Designing a minibinder against a Burkholderiales thioredoxin family protein

A tryptophan in a surface loop, directly before a cysteine, is the most distinctive residue of this site. Its broad indole ring lies among other hydrophobic side chains, several acidic residues and an arginine. The target is a thioredoxin family protein from Burkholderiales, and the binder is a helical miniprotein of 68 residues. All structures here, and all judgments of whether an edit strengthens, weakens or preserves binding, are computed rather than measured.

Target sequence: MLVACLCAGWCRVCDGYHEVFAALREQHPDWRFVWVDIEDDAELVDDLEVETFPTLLVGRGRELLFIGPLTPQLATAQRLLTSLQDAADPPAEAGPAAKALLARLQSSC

Starting binder sequence: SRMLIALMRRVPDALMRMGGLSRQEFLYLFENTMYREILRDPRLKRYFMSLSTKEKKRIIEQFLAENQ

In the starting model, the target's Trp10 is surrounded by binder residues Tyr35 from helix 2, Phe48 from helix 3, and Thr53, Lys56, Lys57 and Ile60 from helix 4. Helix 2 also runs past the target's Arg12 and Val13, while binder lysines pair with the target's Glu39 and Glu49. Each mutant is made from the running best and compared with it, beginning with this design.

The Leu27Arg/Lys57Glu mutant's affinity for the target is estimated to be lower than that of the running best. Before the edits, Leu27 in helix 2 rests against the target's Arg12 and Val13, and Lys57 in helix 4 lies against Trp10. The mutant cannot be placed on the target with confidence, so its contacts are unknown. A new arginine beside Arg12 could cause repulsion, but this pair does not separate the effects of the two edits.

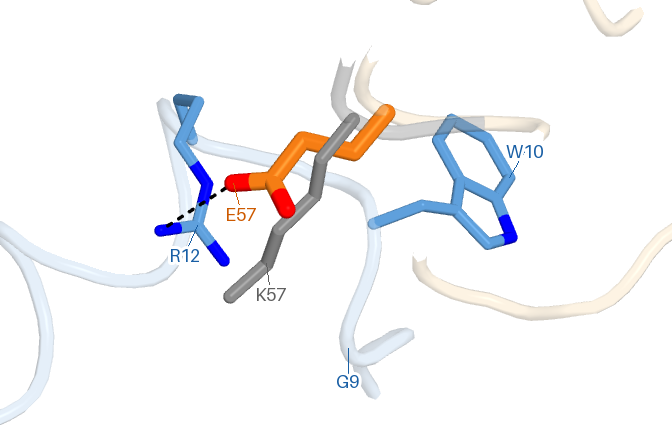
The binder's Lys57Glu edit, with the old side chain in gray, the new one in orange, and target residues Gly9, Trp10 and Arg12 in blue. Each close-up shows one of several predicted models, with close polar atoms joined by dashes; only those that persist from model to model count as bonds in the text.

The binder with Tyr35Glu is predicted to be a far weaker hit than the running best. Tyr35, in helix 2, contacts the target's Trp10, Glu51 and Phe53, and no reliable binding arrangement emerges with glutamate in its place. The edit removes a ring from between aromatic neighbours and brings a negative charge toward Glu51. Either could contribute to the loss.

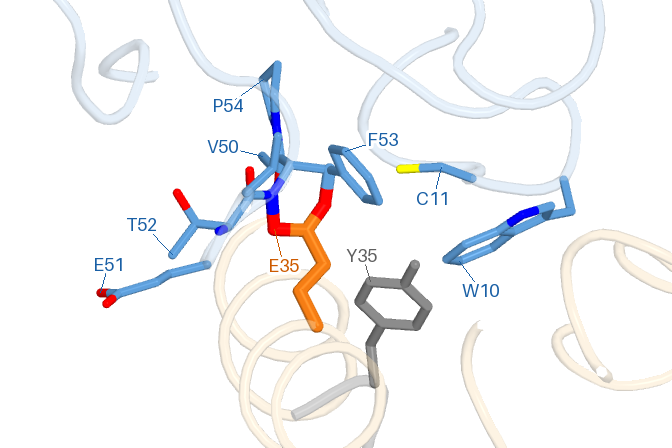
Tyr35Glu in the binder, with target residues including Trp10, Glu51 and Phe53.

Carrying Lys56Met, the binder is expected to be severely impaired in binding relative to the running best. Lys56 in helix 4 does two jobs, lying against the target's Trp10 and forming a salt bridge with Glu39. Methionine offers a similarly long chain without the charge, and the mutant's position on the target is uncertain. This suggests that hydrophobic contact alone is not enough here.

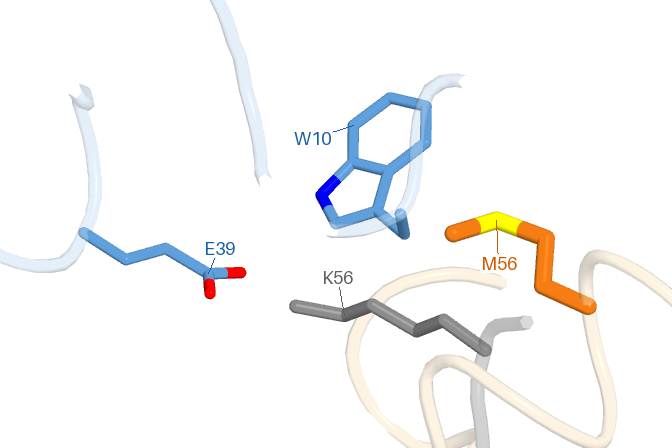
Lys56Met in the binder, beside the target's Trp10 and Glu39.

The Phe48Met mutant's affinity is estimated to be far below that of the running best. Phe48 reaches from helix 3 to the target's Trp10, whereas the methionine version yields no dependable model of the complex. Both side chains are hydrophobic, so shape is the likelier issue: a flat, rigid ring may support the indole in a way that a flexible chain cannot.

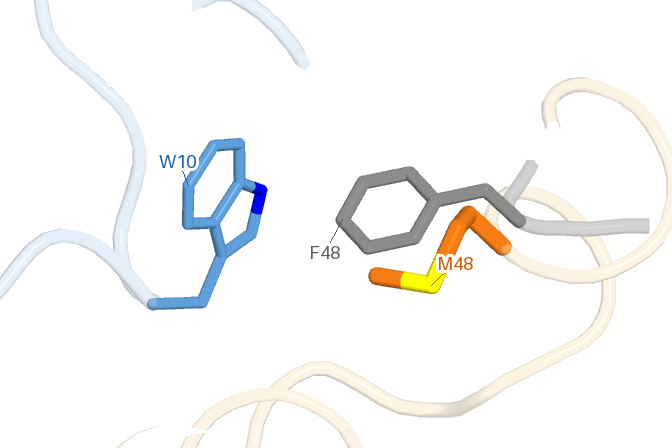
Phe48Met in the binder, beside the target's Trp10.

With Glu31Asn, the binder is modelled as a weaker hit than the running best. Glu31 in helix 2 touches the target's Cys11 and Arg12 and hydrogen bonds to the backbone of Arg12 and Val13. Exposed backbone amides are good partners for a carboxylate. Asparagine is shorter and neutral, and may give up those bonds while adding little packing in return, although its placement is too uncertain to confirm this.

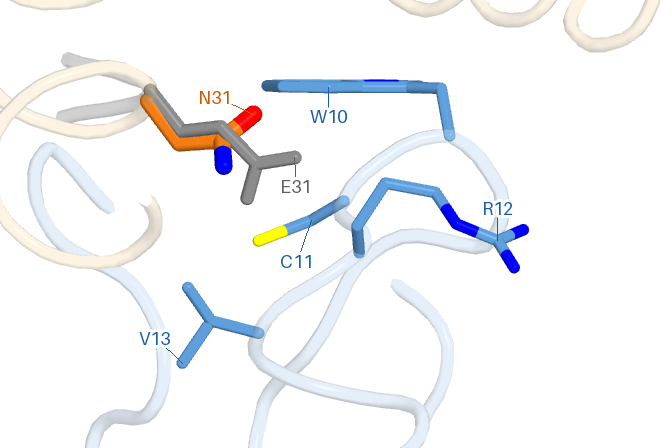
Glu31Asn in the binder, with target residues Trp10, Cys11, Arg12 and Val13.

Carrying Lys45Gln, the binder is greatly impaired in predicted binding compared with the running best. Lys45 in helix 3 forms a salt bridge with the target's Glu49. Glutamine remains polar but cannot supply the positive charge, and the mutant has no well-defined bound position. As at binder position 56, a charge pair appears to help hold the partners in register.

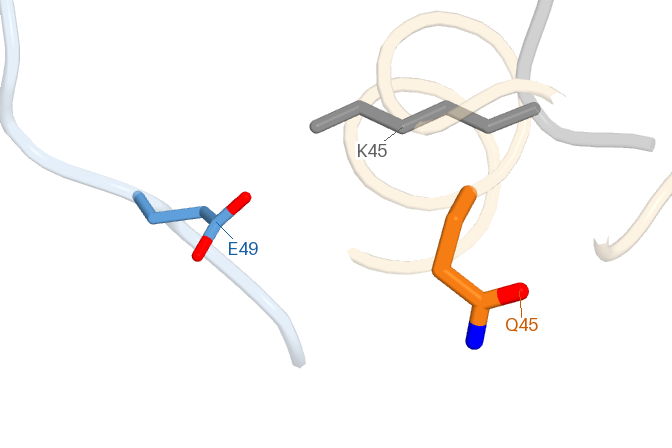
Lys45Gln near the target's Glu49, with the mutant binder laid onto the earlier design's pose.

The Phe48Tyr/Ile60Val mutant's affinity is estimated to be close to that of the running best. Tyr48 in helix 3 and Val60 in helix 4 both keep their predecessors' contact with the target's Trp10. Elsewhere, binder Tyr28 gains contact with target Pro54, and binder Glu31 with target Val13, without evident benefit. Tolerance of tyrosine, after the loss with methionine, supports the idea that position 48 needs a ring. Neither edit is carried forward, and the starting design remains the running best.

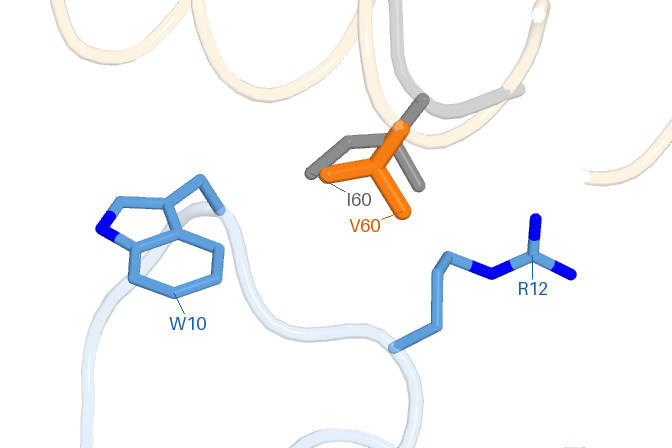
Ile60Val in the binder, with the target's Trp10 and Arg12.

The binder with Glu31Tyr is predicted to be a far stronger hit than the running best. The glutamate's hydrogen bonds to the target backbone disappear, but tyrosine spreads across the target's Trp10, Cys11, Arg12 and Val13. Binder Leu27, a helical turn away, loses its packing against Arg12 and Val13. Broad coverage by the ring apparently outweighs both losses, perhaps also because it avoids the cost of stripping water from a carboxylate. Glu31Tyr is kept, and this mutant becomes the running best.

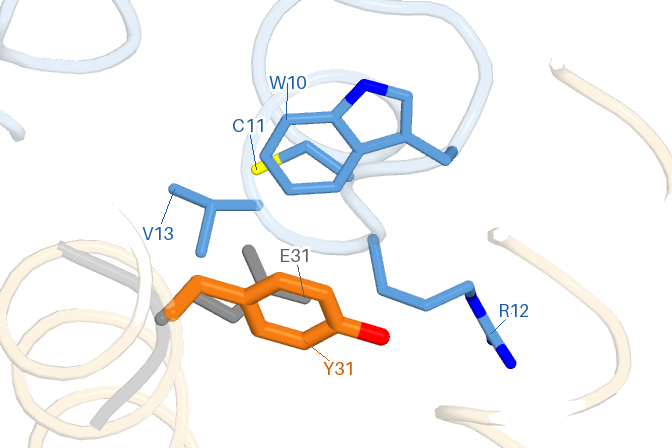
Glu31Tyr in the binder, with target residues Trp10, Cys11, Arg12 and Val13.

Carrying Lys57Glu as its only new edit, the binder is expected to bind less well than the running best. Glutamate touches the target's Trp10 just as lysine does, so packing does not explain the decline. The target's Asp15 is nearby, and reversing the charge may turn attraction into repulsion. The result also suggests that Leu27Arg need not account for the whole loss in the earlier pair.

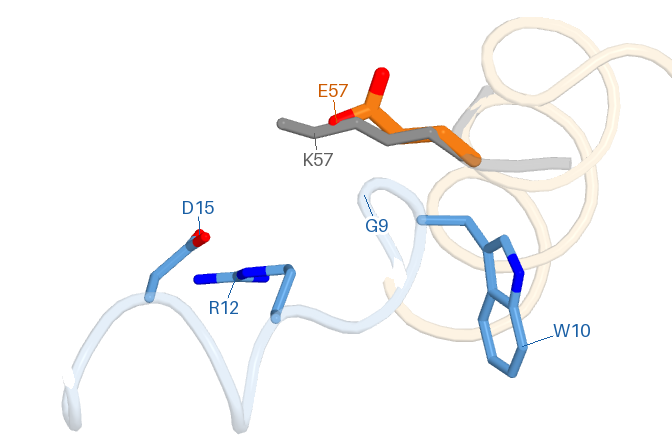
Lys57Glu in the binder, with target residues Gly9, Trp10, Arg12 and Asp15.

The Tyr35Met/Ile60Val mutant's affinity is estimated to be much lower than that of the running best. Both original residues contact the target's Trp10, with Tyr35 also reaching Glu51 and Phe53, and the mutant cannot be positioned reliably. Because Ile60Val is tolerated in an earlier pair, suspicion falls on the loss of the ring at position 35, though neither edit is isolated here.

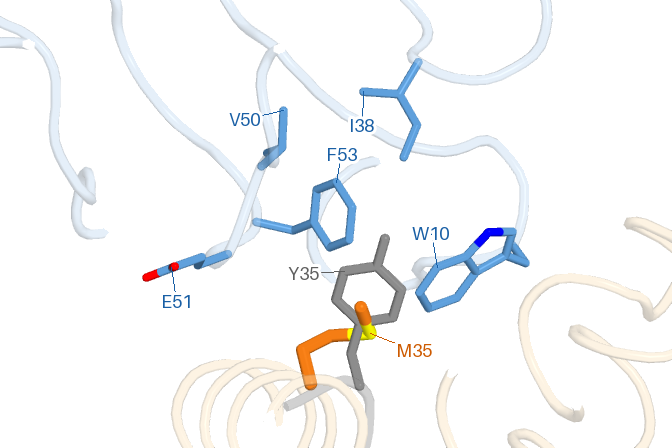
Tyr35Met in the binder, with target residues including Trp10, Glu51 and Phe53.

With Tyr31Leu/Leu51Ile, the binder is computed to be a weaker hit than the running best. Where Tyr31 spans the target from Trp10 to Val13, leucine reaches only Cys11. Binder position 51, in a loop, makes no lasting target contact with either side chain. The binder's Met34 and Arg36 gain contact with target Trp10 and Glu51 respectively, while its Glu61 stops packing against Arg12. The smaller footprint at position 31 is a plausible cause, but an effect of the loop edit cannot be excluded.

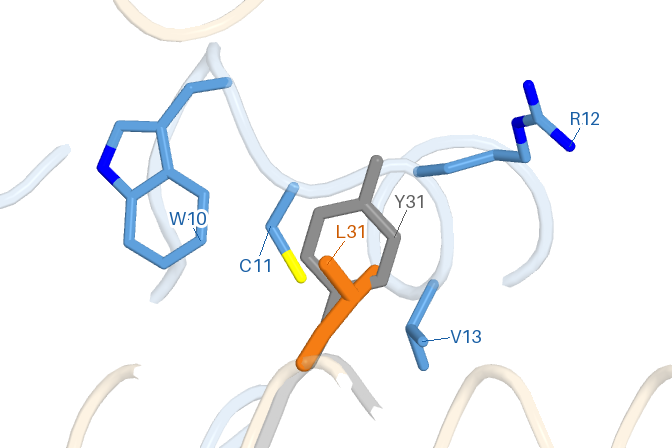
Tyr31Leu in the binder, with target residues Trp10, Cys11, Arg12 and Val13.

Carrying Leu27Asp, the binder is improved in predicted binding over the running best. With Tyr31 in place, Leu27 only grazes the target's Val13. Aspartate instead forms a salt bridge with the target's Arg12, while binder Glu61 loses its packing against that arginine. The gain probably comes from giving an underused position a charged partner, which shows why the neighbours of an accepted edit deserve another look. Leu27Asp joins Glu31Tyr in the running best.

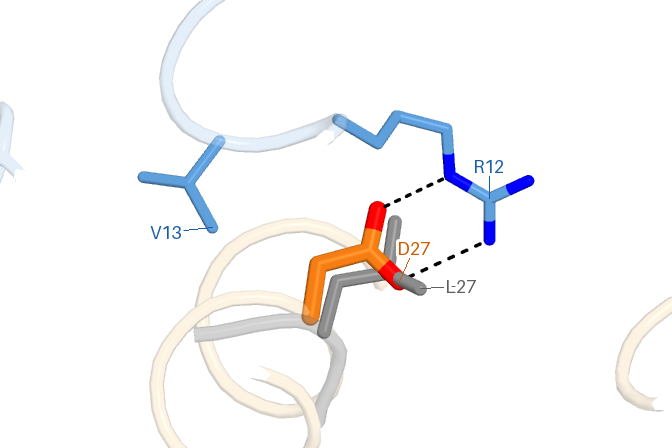
Leu27Asp in the binder, beside the target's Arg12 and Val13.

The Tyr35Lys mutant's affinity is estimated to be far lower than that of the running best. Lysine still touches the target's Trp10 and Phe53 and adds a hydrogen bond to the backbone of Val50, but it no longer lies against Glu51. Binder Tyr28 shifts from target Thr71 and Pro72 to Thr52, binder Arg36 loses its hydrogen bond to Thr52, and binder Met34 gains contact with Trp10. Acidic, hydrophobic and basic replacements all accompany large losses at position 35, which points to the tyrosine's shape as the important feature.

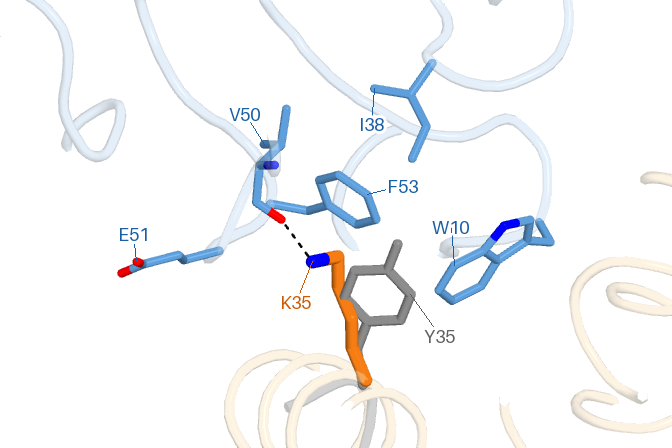
Tyr35Lys in the binder, with target residues including Trp10, Val50, Glu51 and Phe53.

The binder with Glu37Gln is predicted to be a hit comparable to the running best. Although position 37 belongs to helix 2, neither side chain makes a persistent contact with the target, so removing the charge presumably changes little at the interface. The edit is not kept.

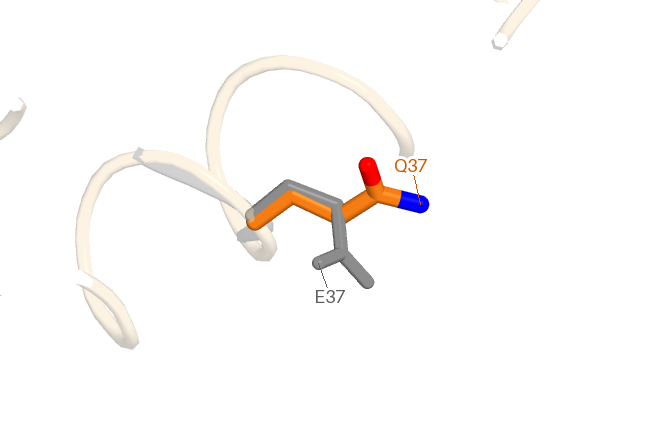
Glu37Gln in the binder, with no target residue close enough to be drawn.

Carrying Arg23Glu, the binder is essentially unchanged in modelled binding relative to the running best. Arg23 in helix 2 sits near the target's Arg12, a pairing of like charges. Glutamate removes that pairing but establishes no steady contact of its own. The repulsion may be mild to begin with, perhaps because water screens it. The running best keeps Arg23.

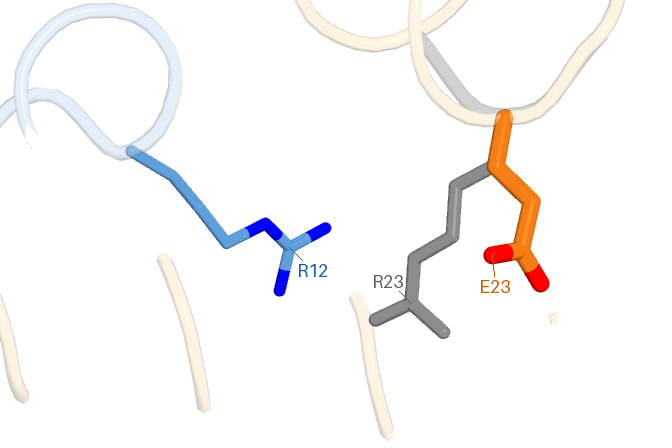
Arg23Glu in the binder, with the target's Arg12.

The Pro12Tyr/Leu29Glu mutant's affinity is estimated to be higher than that of the running best. Binder positions 12, in helix 1, and 29, in helix 2, have no consistent contact with the target before or after, so contacts do not explain the gain. Replacing a helical proline or changing the surface charge might favor the binder's fold, but that is conjecture, and neither edit can be credited alone. Both are carried forward.

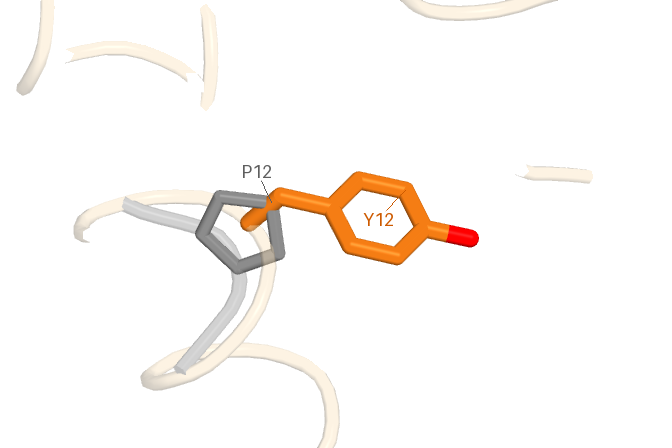
Pro12Tyr in the binder, with no target residue near enough to be drawn.

The overall best design carries Pro12Tyr/Leu27Asp/Leu29Glu/Glu31Tyr. Its interface is modelled with confidence, and it is predicted to bind far better than the starting design.

Final binder sequence: SRMLIALMRRVYDALMRMGGLSRQEFDYEFYNTMYREILRDPRLKRYFMSLSTKEKKRIIEQFLAENQ

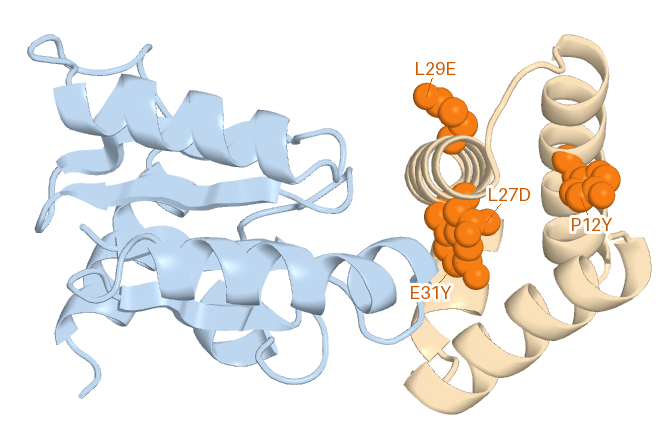
The whole final complex, with the target in pale blue, the binder in pale orange, and side chains that differ from the start as orange spheres.

The predictions favor a binder that surrounds the target's Trp10 with aromatic rings: tyrosine at position 31 to cover the stretch through Val13, tyrosine at 35 to reach Glu51 and Phe53, and phenylalanine or tyrosine at 48. Position 60 appears to accept isoleucine or valine. The binder's Tyr28, Asn32, Arg36, Leu39 and Thr53 add packing or hydrogen bonds, although no edit tests them.

Around that core, the predictions favor complementary charges: aspartate at binder position 27 for the target's Arg12, and lysines at 45, 56 and 57 for its Glu49, Glu39 and Asp15 respectively. Charge edits at binder positions 23 and 37 make little difference. The changes to avoid are replacing the core rings with nonaromatic side chains, even hydrophobic ones, neutralizing Lys45 or Lys56, and making position 57 acidic.